Design review of a minibinder against a Burkholderiales ferredoxin-type protein

The target was the 2Fe-2S ferredoxin-type domain-containing protein from Burkholderiales.

Target sequence: MAAPAARLPAPTPHRLTVLPGGWNLPAAHNQTLLQAARAAGIRLPSSCRNGTCRTCLARLLSGQVAYTIDWPGLLAEEKAEGWILPCVACARSDVVIDAPAASPLLGGC

Starting binder: SMLEKLVKEIKKLIEEIRELLEEKPLSSERRKEYEKLLEHVAREFEIMRKNGELTESIAEQMIQFLKEHLQAIKNEN

Computed backbone of the complex, before any changes:
């Protein structure tokens, strides 16, 4: 095997842009968008964090995501309109999301 | 089996939500929204069961979806 014992290349981090707030932050391949935002001090809406309550719904304006669960709770028309679940979605390119409820974390939160 | 237990739980939750939707006073728009979500999971459940595609992981995700849905309806008004 060309890379049997060799380590796989580390995934290159992507950019997550959060609009309308205007934040631009790193999103590693193995981070959800929610996790990436929190690591950069940005709060996105969330409740269950398992993709079922739909509190985290945001619109994907550009880029591509993949989900960490086998059955994300999105309707077919929502997927077609660009809705995603940042709590269980990971970037697979640079992404731009519309998340008007996003805000800076205020200490202790 | 574990999957059989999860299937029974899914069926139970679907029926609980149907009964609650009939009894709960909801606006026409809210009722239609909840009904659409319920029909989505019910349809996906039956298709995946028939095609042999329903795994324990997916069943557990459906259960969590249904529980969140049930709780949201209970919290209306």
């Amino acid at each position: 095997m060309a890379a049997p014992a060799a380590r796989l290349p580390a995934p290159t981090p992507h950019r997550l842009t959060v609009l309308p707030g205007g934040w631009n932050l790193p999103a590693a391949h193995n981070q959800t968008l929610l996790q990436a935002a929190r690591a950069a001090g940005i709060r996105l809406p969330s409740s269950c964090r398992n993709g079922t309550c739909r509190t985290c719904l945001a619109r994907l304006l550009s880029g591509q995501v993949a989900y960490t669960i086998d059955w994300p709770g999105l309707l077919a028309e929502e997927k077609a309109e660009g809705w995603i679940l940042p709590c269980v979605a990971c970037a697979r390119s640079d992404v731009v999301i519309d998340a008007p409820a996003a805000s800076p974390l205020l200490g202790g939160c | 089996s574990m999957l059989e237990k999860l299937v029974k739980e899914i069926k139970k939750l679907i029926e609980e939500i149907r009964e609650l939707l009939e009894e709960k006073p909801l606006s026409s728009e809210r009722r239609k929204e909840y009904e659409k979500l319920l029909e989505h999971v019910a349809r996906e459940f039956e298709i995946m069961r028939k095609n042999g595609e329903l795994t324990e992981s997916i069943a557990e995700q459906m259960i969590q979806f249904l529980k969140e849905h049930l709780q949201a309806i209970k919290n209306e008004n």

All structures were modeled, and every effect on binding is a computed estimate that has not been tested experimentally.

Relative to the starting binder, Q61S with E68D greatly weakened the predicted association. On binder helix 3, Gln61 had hydrogen-bonded to the backbone of target Asp70 and Trp71 and rested against Ile69 and Trp71, while binder Glu68 had lain against target Thr52 and Cys53. The mutant could not be placed reliably. Serine may have been too short to reach the target backbone, but the effects of the two changes could not be separated.

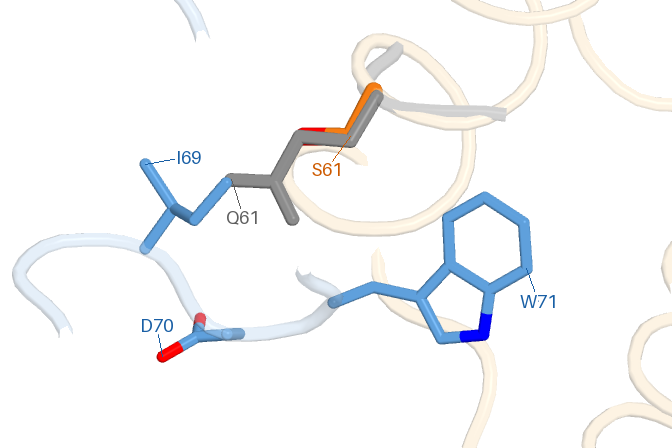
Q61S laid onto the earlier pose, with the old side chain in gray, the new one in orange, and target Ile69, Asp70 and Trp71 in blue. The close-ups each come from a single predicted structure, whose polar contacts are dashed; the text follows the consensus of the predictions, so the two can differ.

The K36I and Q61V mutant showed sharply reduced predicted binding and had no dependable pose. Lys36, on binder helix 2, had touched target Leu75 and formed a salt bridge with Glu77. Isoleucine cannot form that bridge, and a valine side chain cannot replace the hydrogen bonds of binder Gln61, so either loss could have contributed.

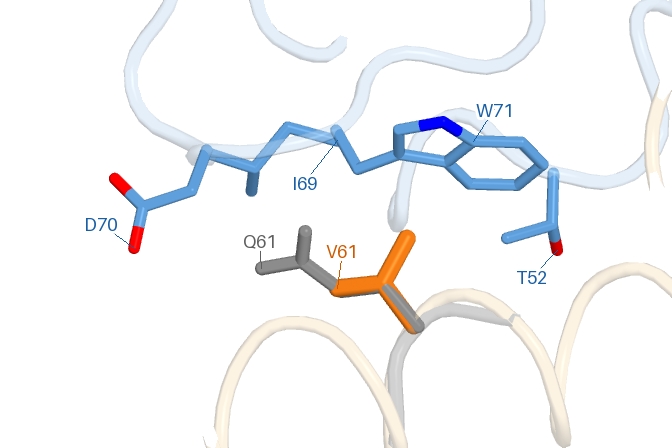
Q61V laid onto the earlier pose, beside target Thr52, Ile69, Asp70 and Trp71.

With Q64K and F65L in place, the binder was predicted to fall far short of the running best. Both helix 3 residues had contacted target Thr52, and the Phe65 ring had also met target Trp71 and Gly73. No clear binding mode emerged. Leucine offers less flat surface than phenylalanine and may have covered this patch poorly, although the added lysine charge could also have mattered.

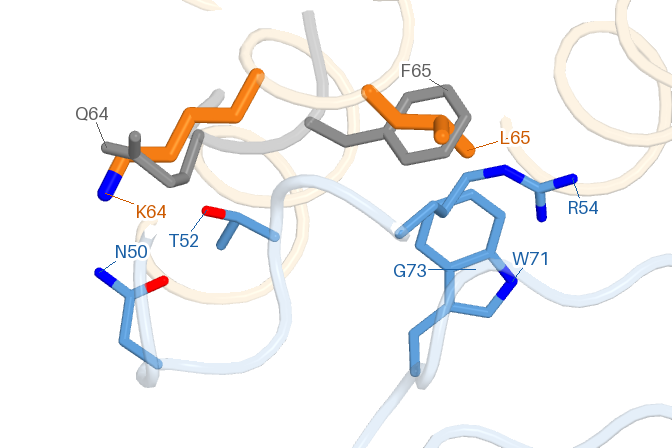
F65L and Q64K with target Asn50, Thr52, Arg54, Trp71 and Gly73.

Relative to the running best, I58V, F65Y and E68D together weakened the modeled association. Binder Ile58 had sat against target Asp70 and Trp71. The changes trimmed this side chain, added a hydroxyl to the binder's ring at 65 and shortened its acid at 68. Any of these might have disturbed the fit of helix 3, but the pose was too uncertain to say which.

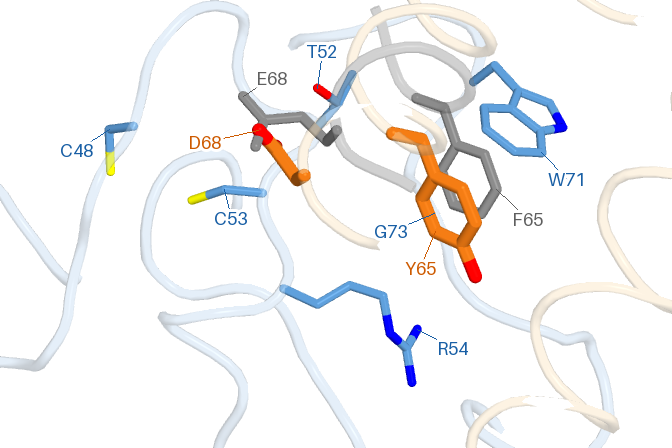
F65Y and E68D near target Thr52, Cys53, Arg54 and Trp71.

The H40G mutant showed improved predicted binding and became the running best. His40, on binder helix 2, had leaned on target Trp71 and Leu75, whereas glycine only grazed Leu75. One turn along, binder Glu44 gained packing against target Leu75 and a hydrogen bond to the Ala76 backbone. It gave up its packing on target Trp71, and binder Lys36 lost its own on Leu75. Removing the histidine ring probably gave Glu44 room to settle into a more favorable position.

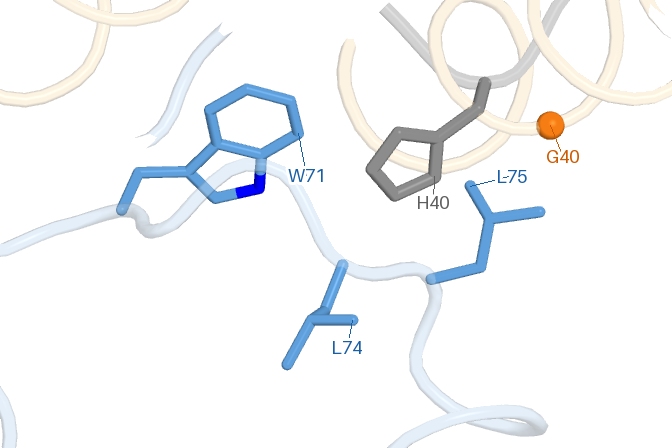
H40G with target Trp71, Leu74 and Leu75.

With I58R and Q64R added to H40G, the binder underperformed the running best by a wide predicted margin. Two long, positive side chains replaced binder Ile58, beside target Asp70 and Trp71, and binder Gln64, beside target Thr52. Arginine can pair with aspartate, but no trustworthy pose supported such a bridge here. Crowding at either site was a possible cause.

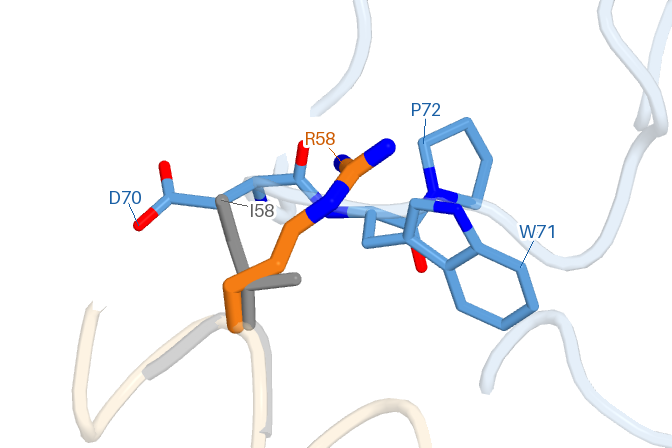
I58R laid onto the earlier pose, beside target Asp70, Trp71 and Pro72.

Relative to the running best, I58E with Q61D severely weakened the computed association and left the binder's placement unresolved. Both original side chains had touched target Asp70, so two new acids there may have been repelled. Aspartate also lacks the amide group with which binder Gln61 could donate a hydrogen bond to the target backbone.

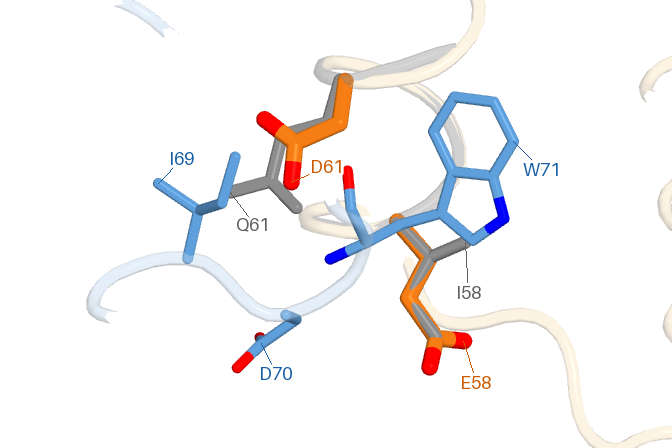
Q61D and I58E laid onto the earlier pose, beside target Ile69, Asp70 and Trp71.

The V41N and E44L mutant showed much poorer predicted binding, with no reliable pose. Binder Val41 had provided a nonpolar surface for target Trp71, while binder Glu44 had hydrogen-bonded to that tryptophan and to the target's Ala76 backbone. The changes made the nonpolar position polar and the polar one nonpolar. Leucine removed a negative charge near target Glu77, but any relief was apparently outweighed.

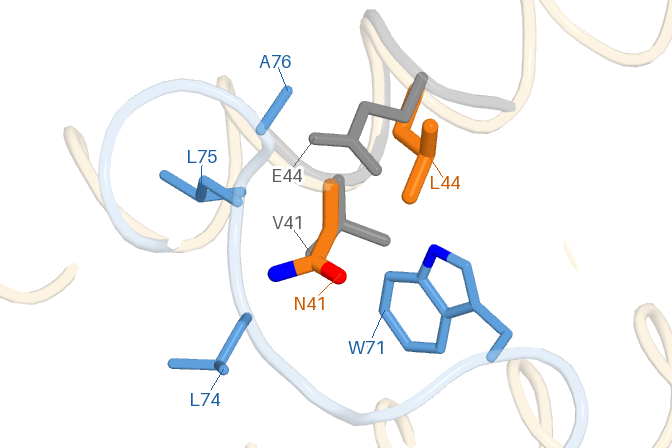
E44L and V41N laid onto the earlier pose, beside target Trp71, Leu74, Leu75 and Ala76.

With L37W as its only new change, the binder was predicted to perform far below the running best. Leu37, on binder helix 2, had rested against target Arg54, whose side chain has a nonpolar stem. The much larger indole may not have fitted there, though the model gave no firm placement to confirm this.

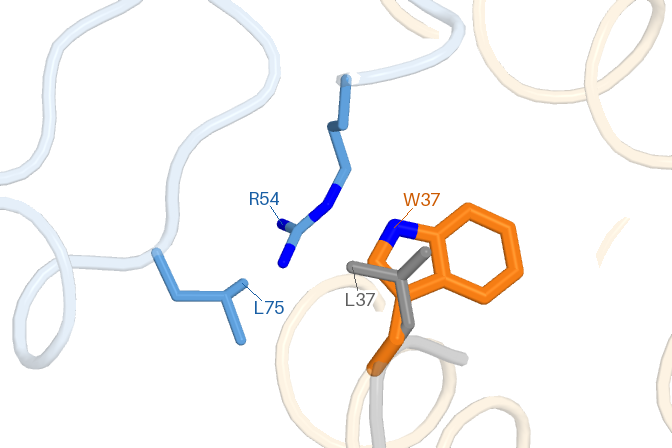
L37W with target Arg54 and Leu75.

Relative to the running best, Q61N, E68D and H69I greatly weakened the predicted association, and the binder adopted a different pose. Binder Asn61 lay away from target Asp70 and Trp71, only brushing residues around Cys48 and Cys53. Binder Asp68 formed a salt bridge with target Arg54 but sat near the like-charged Glu78. Binder His69 had contacted target Cys53, whereas isoleucine just reached Leu75. The new bridge apparently did not make up for the lost arrangement, and no single change could be blamed.

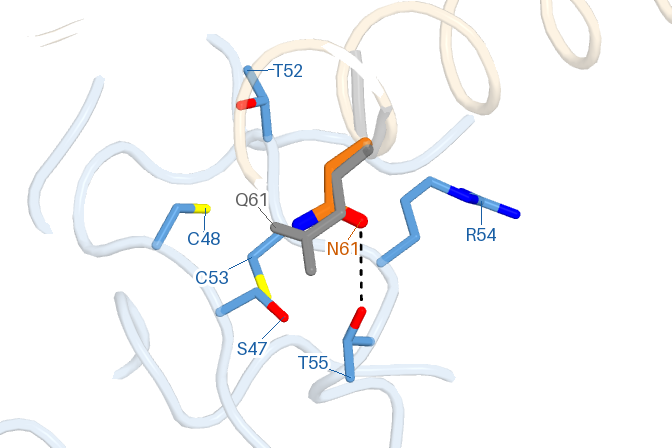
Q61N with the old binder laid onto the new pose, near target Ser47, Cys48, Cys53 and Arg54.

The Q61N and A72E mutant showed stronger predicted binding, and both changes joined H40G in the running best. Binder Asn61 kept the hydrogen bonds to the backbone of target Asp70 and Trp71, and its packing moved from Ile69 and Asp70 to Trp71. Binder position 72 had no lasting target contact before or after. The shorter amide was thus a plausible source of the gain, although it was not tested alone. Its presence in the preceding mutant showed that a poor combination need not rule out each of its members.

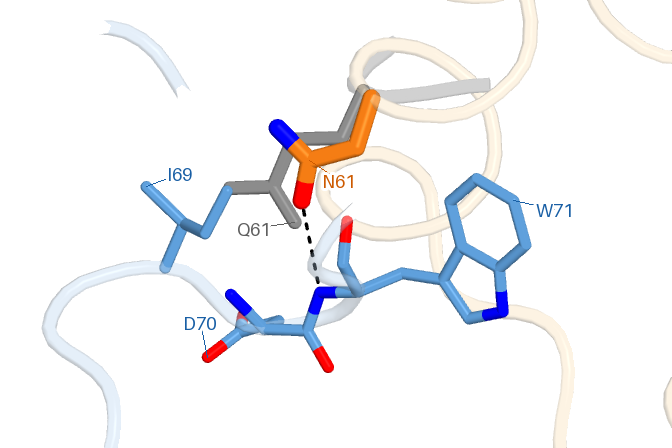
Q61N with target Ile69, Asp70 and Trp71.

With L37E and E68Q in place, the binder trailed far behind the running best in predicted binding and found no convincing pose. Binder Leu37 had been touching target Arg54 and Leu75. Glutamate might complement the arginine, but it would be a poor partner for the leucine. The loss of charge at binder position 68, beside target Thr52 and Cys53, may also have played a part.

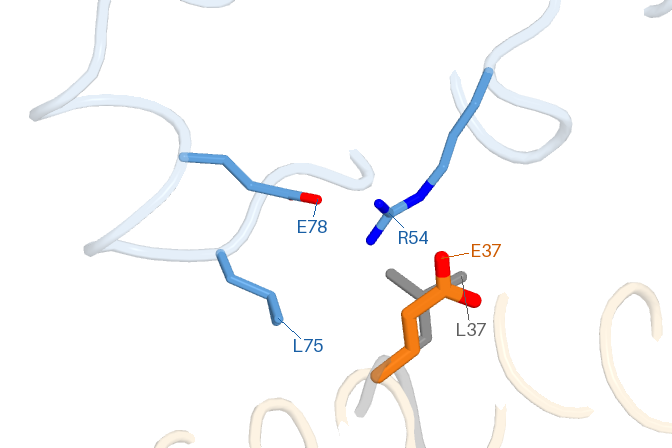
L37E with target Arg54, Leu75 and Glu78.

Relative to the running best, S57R with M62L weakened the modeled association drastically. Binder Ser57 had hydrogen-bonded to target Asp70, and binder Met62 had lain against target Trp71. The new contacts could not be established. Arginine may have been too long for the close polar contact, or branched leucine less able than flexible methionine to fit against the indole.

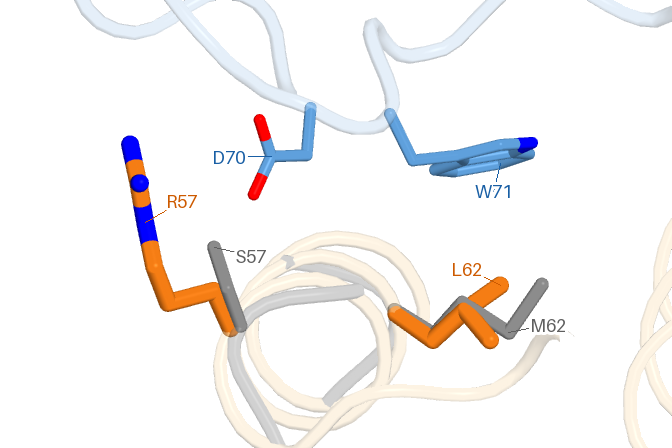
S57R and M62L with target Asp70 and Trp71.

The K36R, E60K and E68T mutant showed improved computed binding, and all three changes were carried forward. Binder Lys36 had only skimmed target Leu75, whereas arginine formed a salt bridge with Glu78, despite lying near the target's positive Arg54. Binder Thr68 kept the packing on target Thr52 and Cys53 and added a hydrogen bond to Thr52. Binder position 60 had no steady partner in either form. The new bridge, the new hydrogen bond or both could have accounted for the gain.

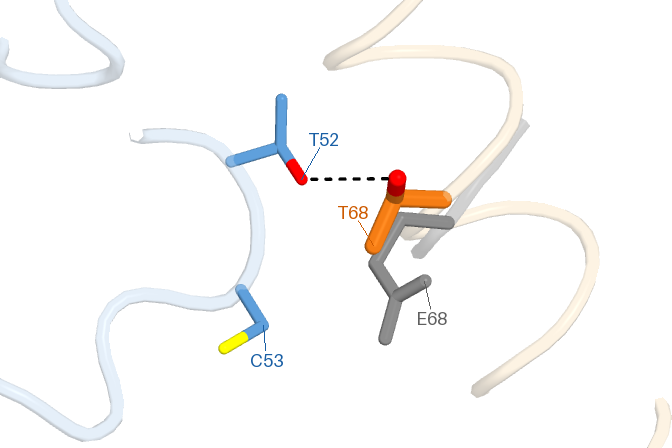
E68T with target Thr52 and Cys53.

With L37W placed in this updated background, the binder was predicted to underperform the running best severely. Binder Trp37 still contacted target Arg54 but lost leucine's contact with Leu75. The salt bridge from binder Arg36 to target Glu78 disappeared, as did the hydrogen bond from binder Glu44 to target Trp71. Binder His69 gained packing on target Arg54, and Arg36 no longer sat near that like charge, but these did not compensate. The bulky ring seemed to have disturbed contacts along helix 2.

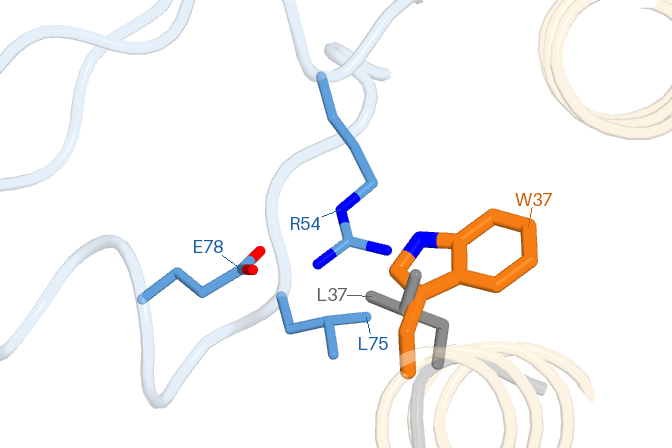
L37W with target Arg54, Leu75 and Glu78.

Relative to the running best, S28P with Q71E left the predicted association about the same, and neither change was kept. The two binder positions, on helices 2 and 3 respectively, made no persistent target contact before or after, which probably explained the tolerance.

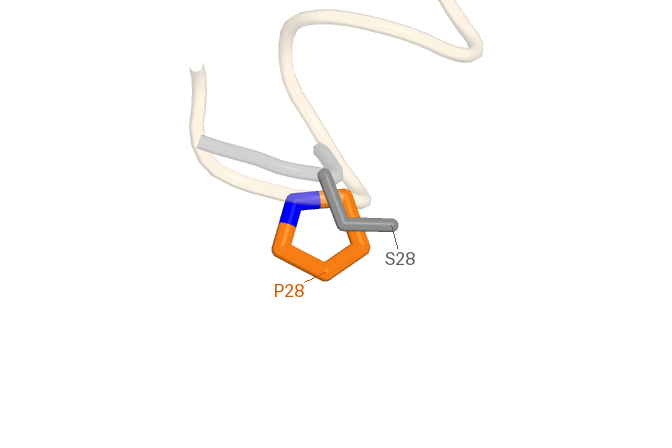
S28P, with no target residue close enough to be drawn.

The V7A, L37W and L70K mutant showed greatly reduced predicted binding and could not be positioned with confidence. Of the three binder residues, only Leu37 had consistently touched the target, at Arg54 and Leu75. Tryptophan there had already caused large predicted losses alone and could have sufficed, so little could be concluded about the other two changes.

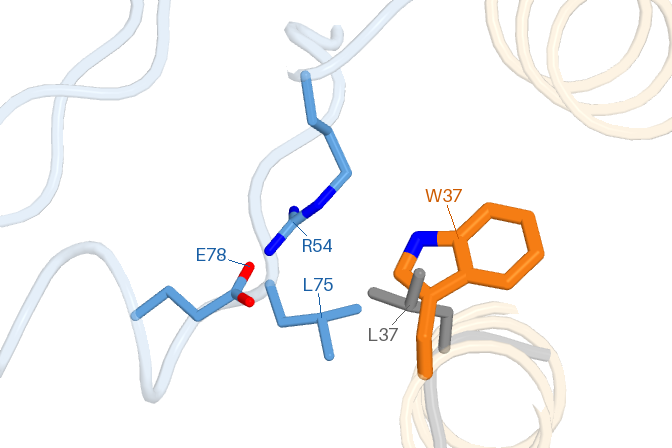
L37W in the triple mutant, near target Arg54, Leu75 and Glu78.

With E44Y in place, the binder fell far below the running best in modeled binding, with no settled pose. Binder Glu44 had touched target Leu75 and hydrogen-bonded to Trp71 and the Ala76 backbone. Tyrosine removed the like charge near target Glu77, but its large ring probably could not reproduce those bonds. This agreed with the earlier mutant containing E44L, and here the loss could be assigned to position 44 alone.

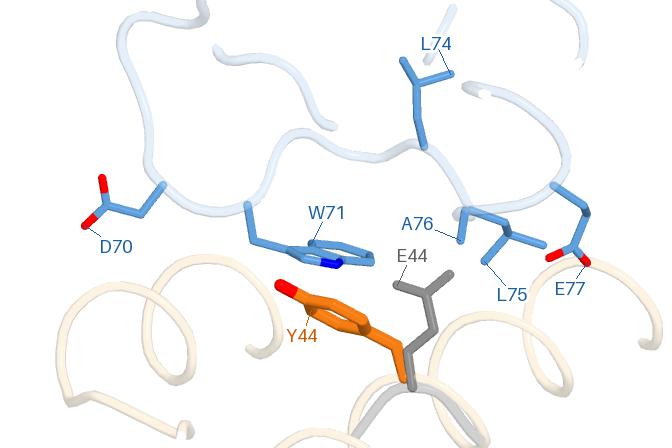
E44Y laid onto the earlier pose, near target Trp71, Leu75, Ala76 and Glu77.

Relative to the running best, S57N did not appreciably alter the predicted association, and serine was retained. Binder Asn57 hydrogen-bonded to target Asp70 and rested against it just as serine had, suggesting that either small polar side chain could fill the role.

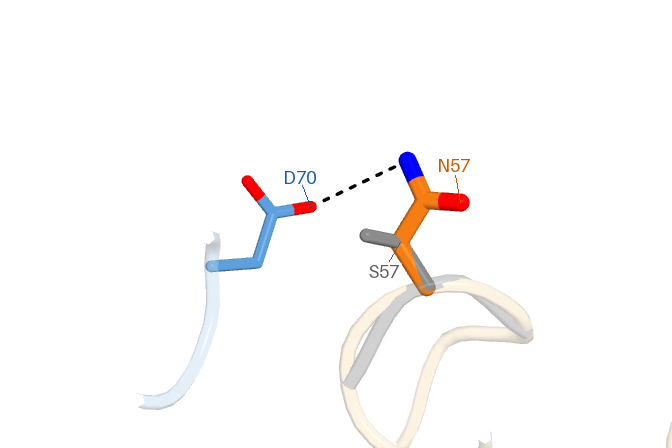
S57N with target Asp70.

The best design overall carried K36R, H40G, E60K, Q61N, E68T and A72E. It was predicted to bind far better than the starting binder, and its interface was modeled with confidence.

Final binder: SMLEKLVKEIKKLIEEIRELLEEKPLSSERRKEYERLLEGVAREFEIMRKNGELTESIAKNMIQFLKTHLQEIKNEN

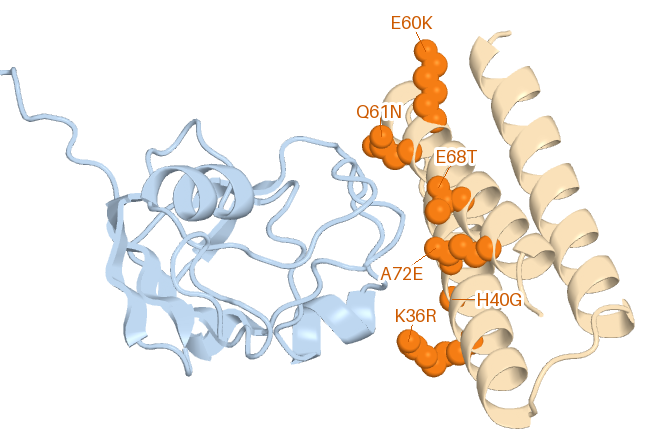
The whole final complex, with the target in pale blue, the binder in pale orange and the side chains that differ from the start as orange spheres.

The predictions favored a binder that surrounded target Trp71 with nonpolar side chains from helices 2 and 3, namely Val41, Ile58, Met62 and Phe65. Every mutant that altered one of these lost ground, although each also carried other changes. Hydrogen bonds framed this patch. The preferred binder residues were a small polar serine or asparagine at 57 for target Asp70, an amide at 61 for the backbone of target Asp70 and Trp71, and glutamate at 44 for target Trp71 and the Ala76 backbone. Glycine at binder position 40, the only gain traced to a single change, appeared to leave that glutamate room.

Toward the other end of the interface, the models favored leucine at binder position 37, against target Arg54 and Leu75. In the best design, binder Arg36 and Arg43 paired with target Glu78 and Glu77 respectively, while binder Gln64, Thr68 and His69 met target Thr52, the latter two through hydrogen bonds. Arg36 and Thr68 arrived together, so their separate value remained unknown.

The predictions argued most directly against tryptophan at binder position 37 and tyrosine at 44. With less certainty, because the changes came in combinations, they also disfavored acids at binder positions 58 and 61 facing target Asp70, arginine at 57 or 58, a positive charge at 64, aspartate at 68, and loss of the amide at 61.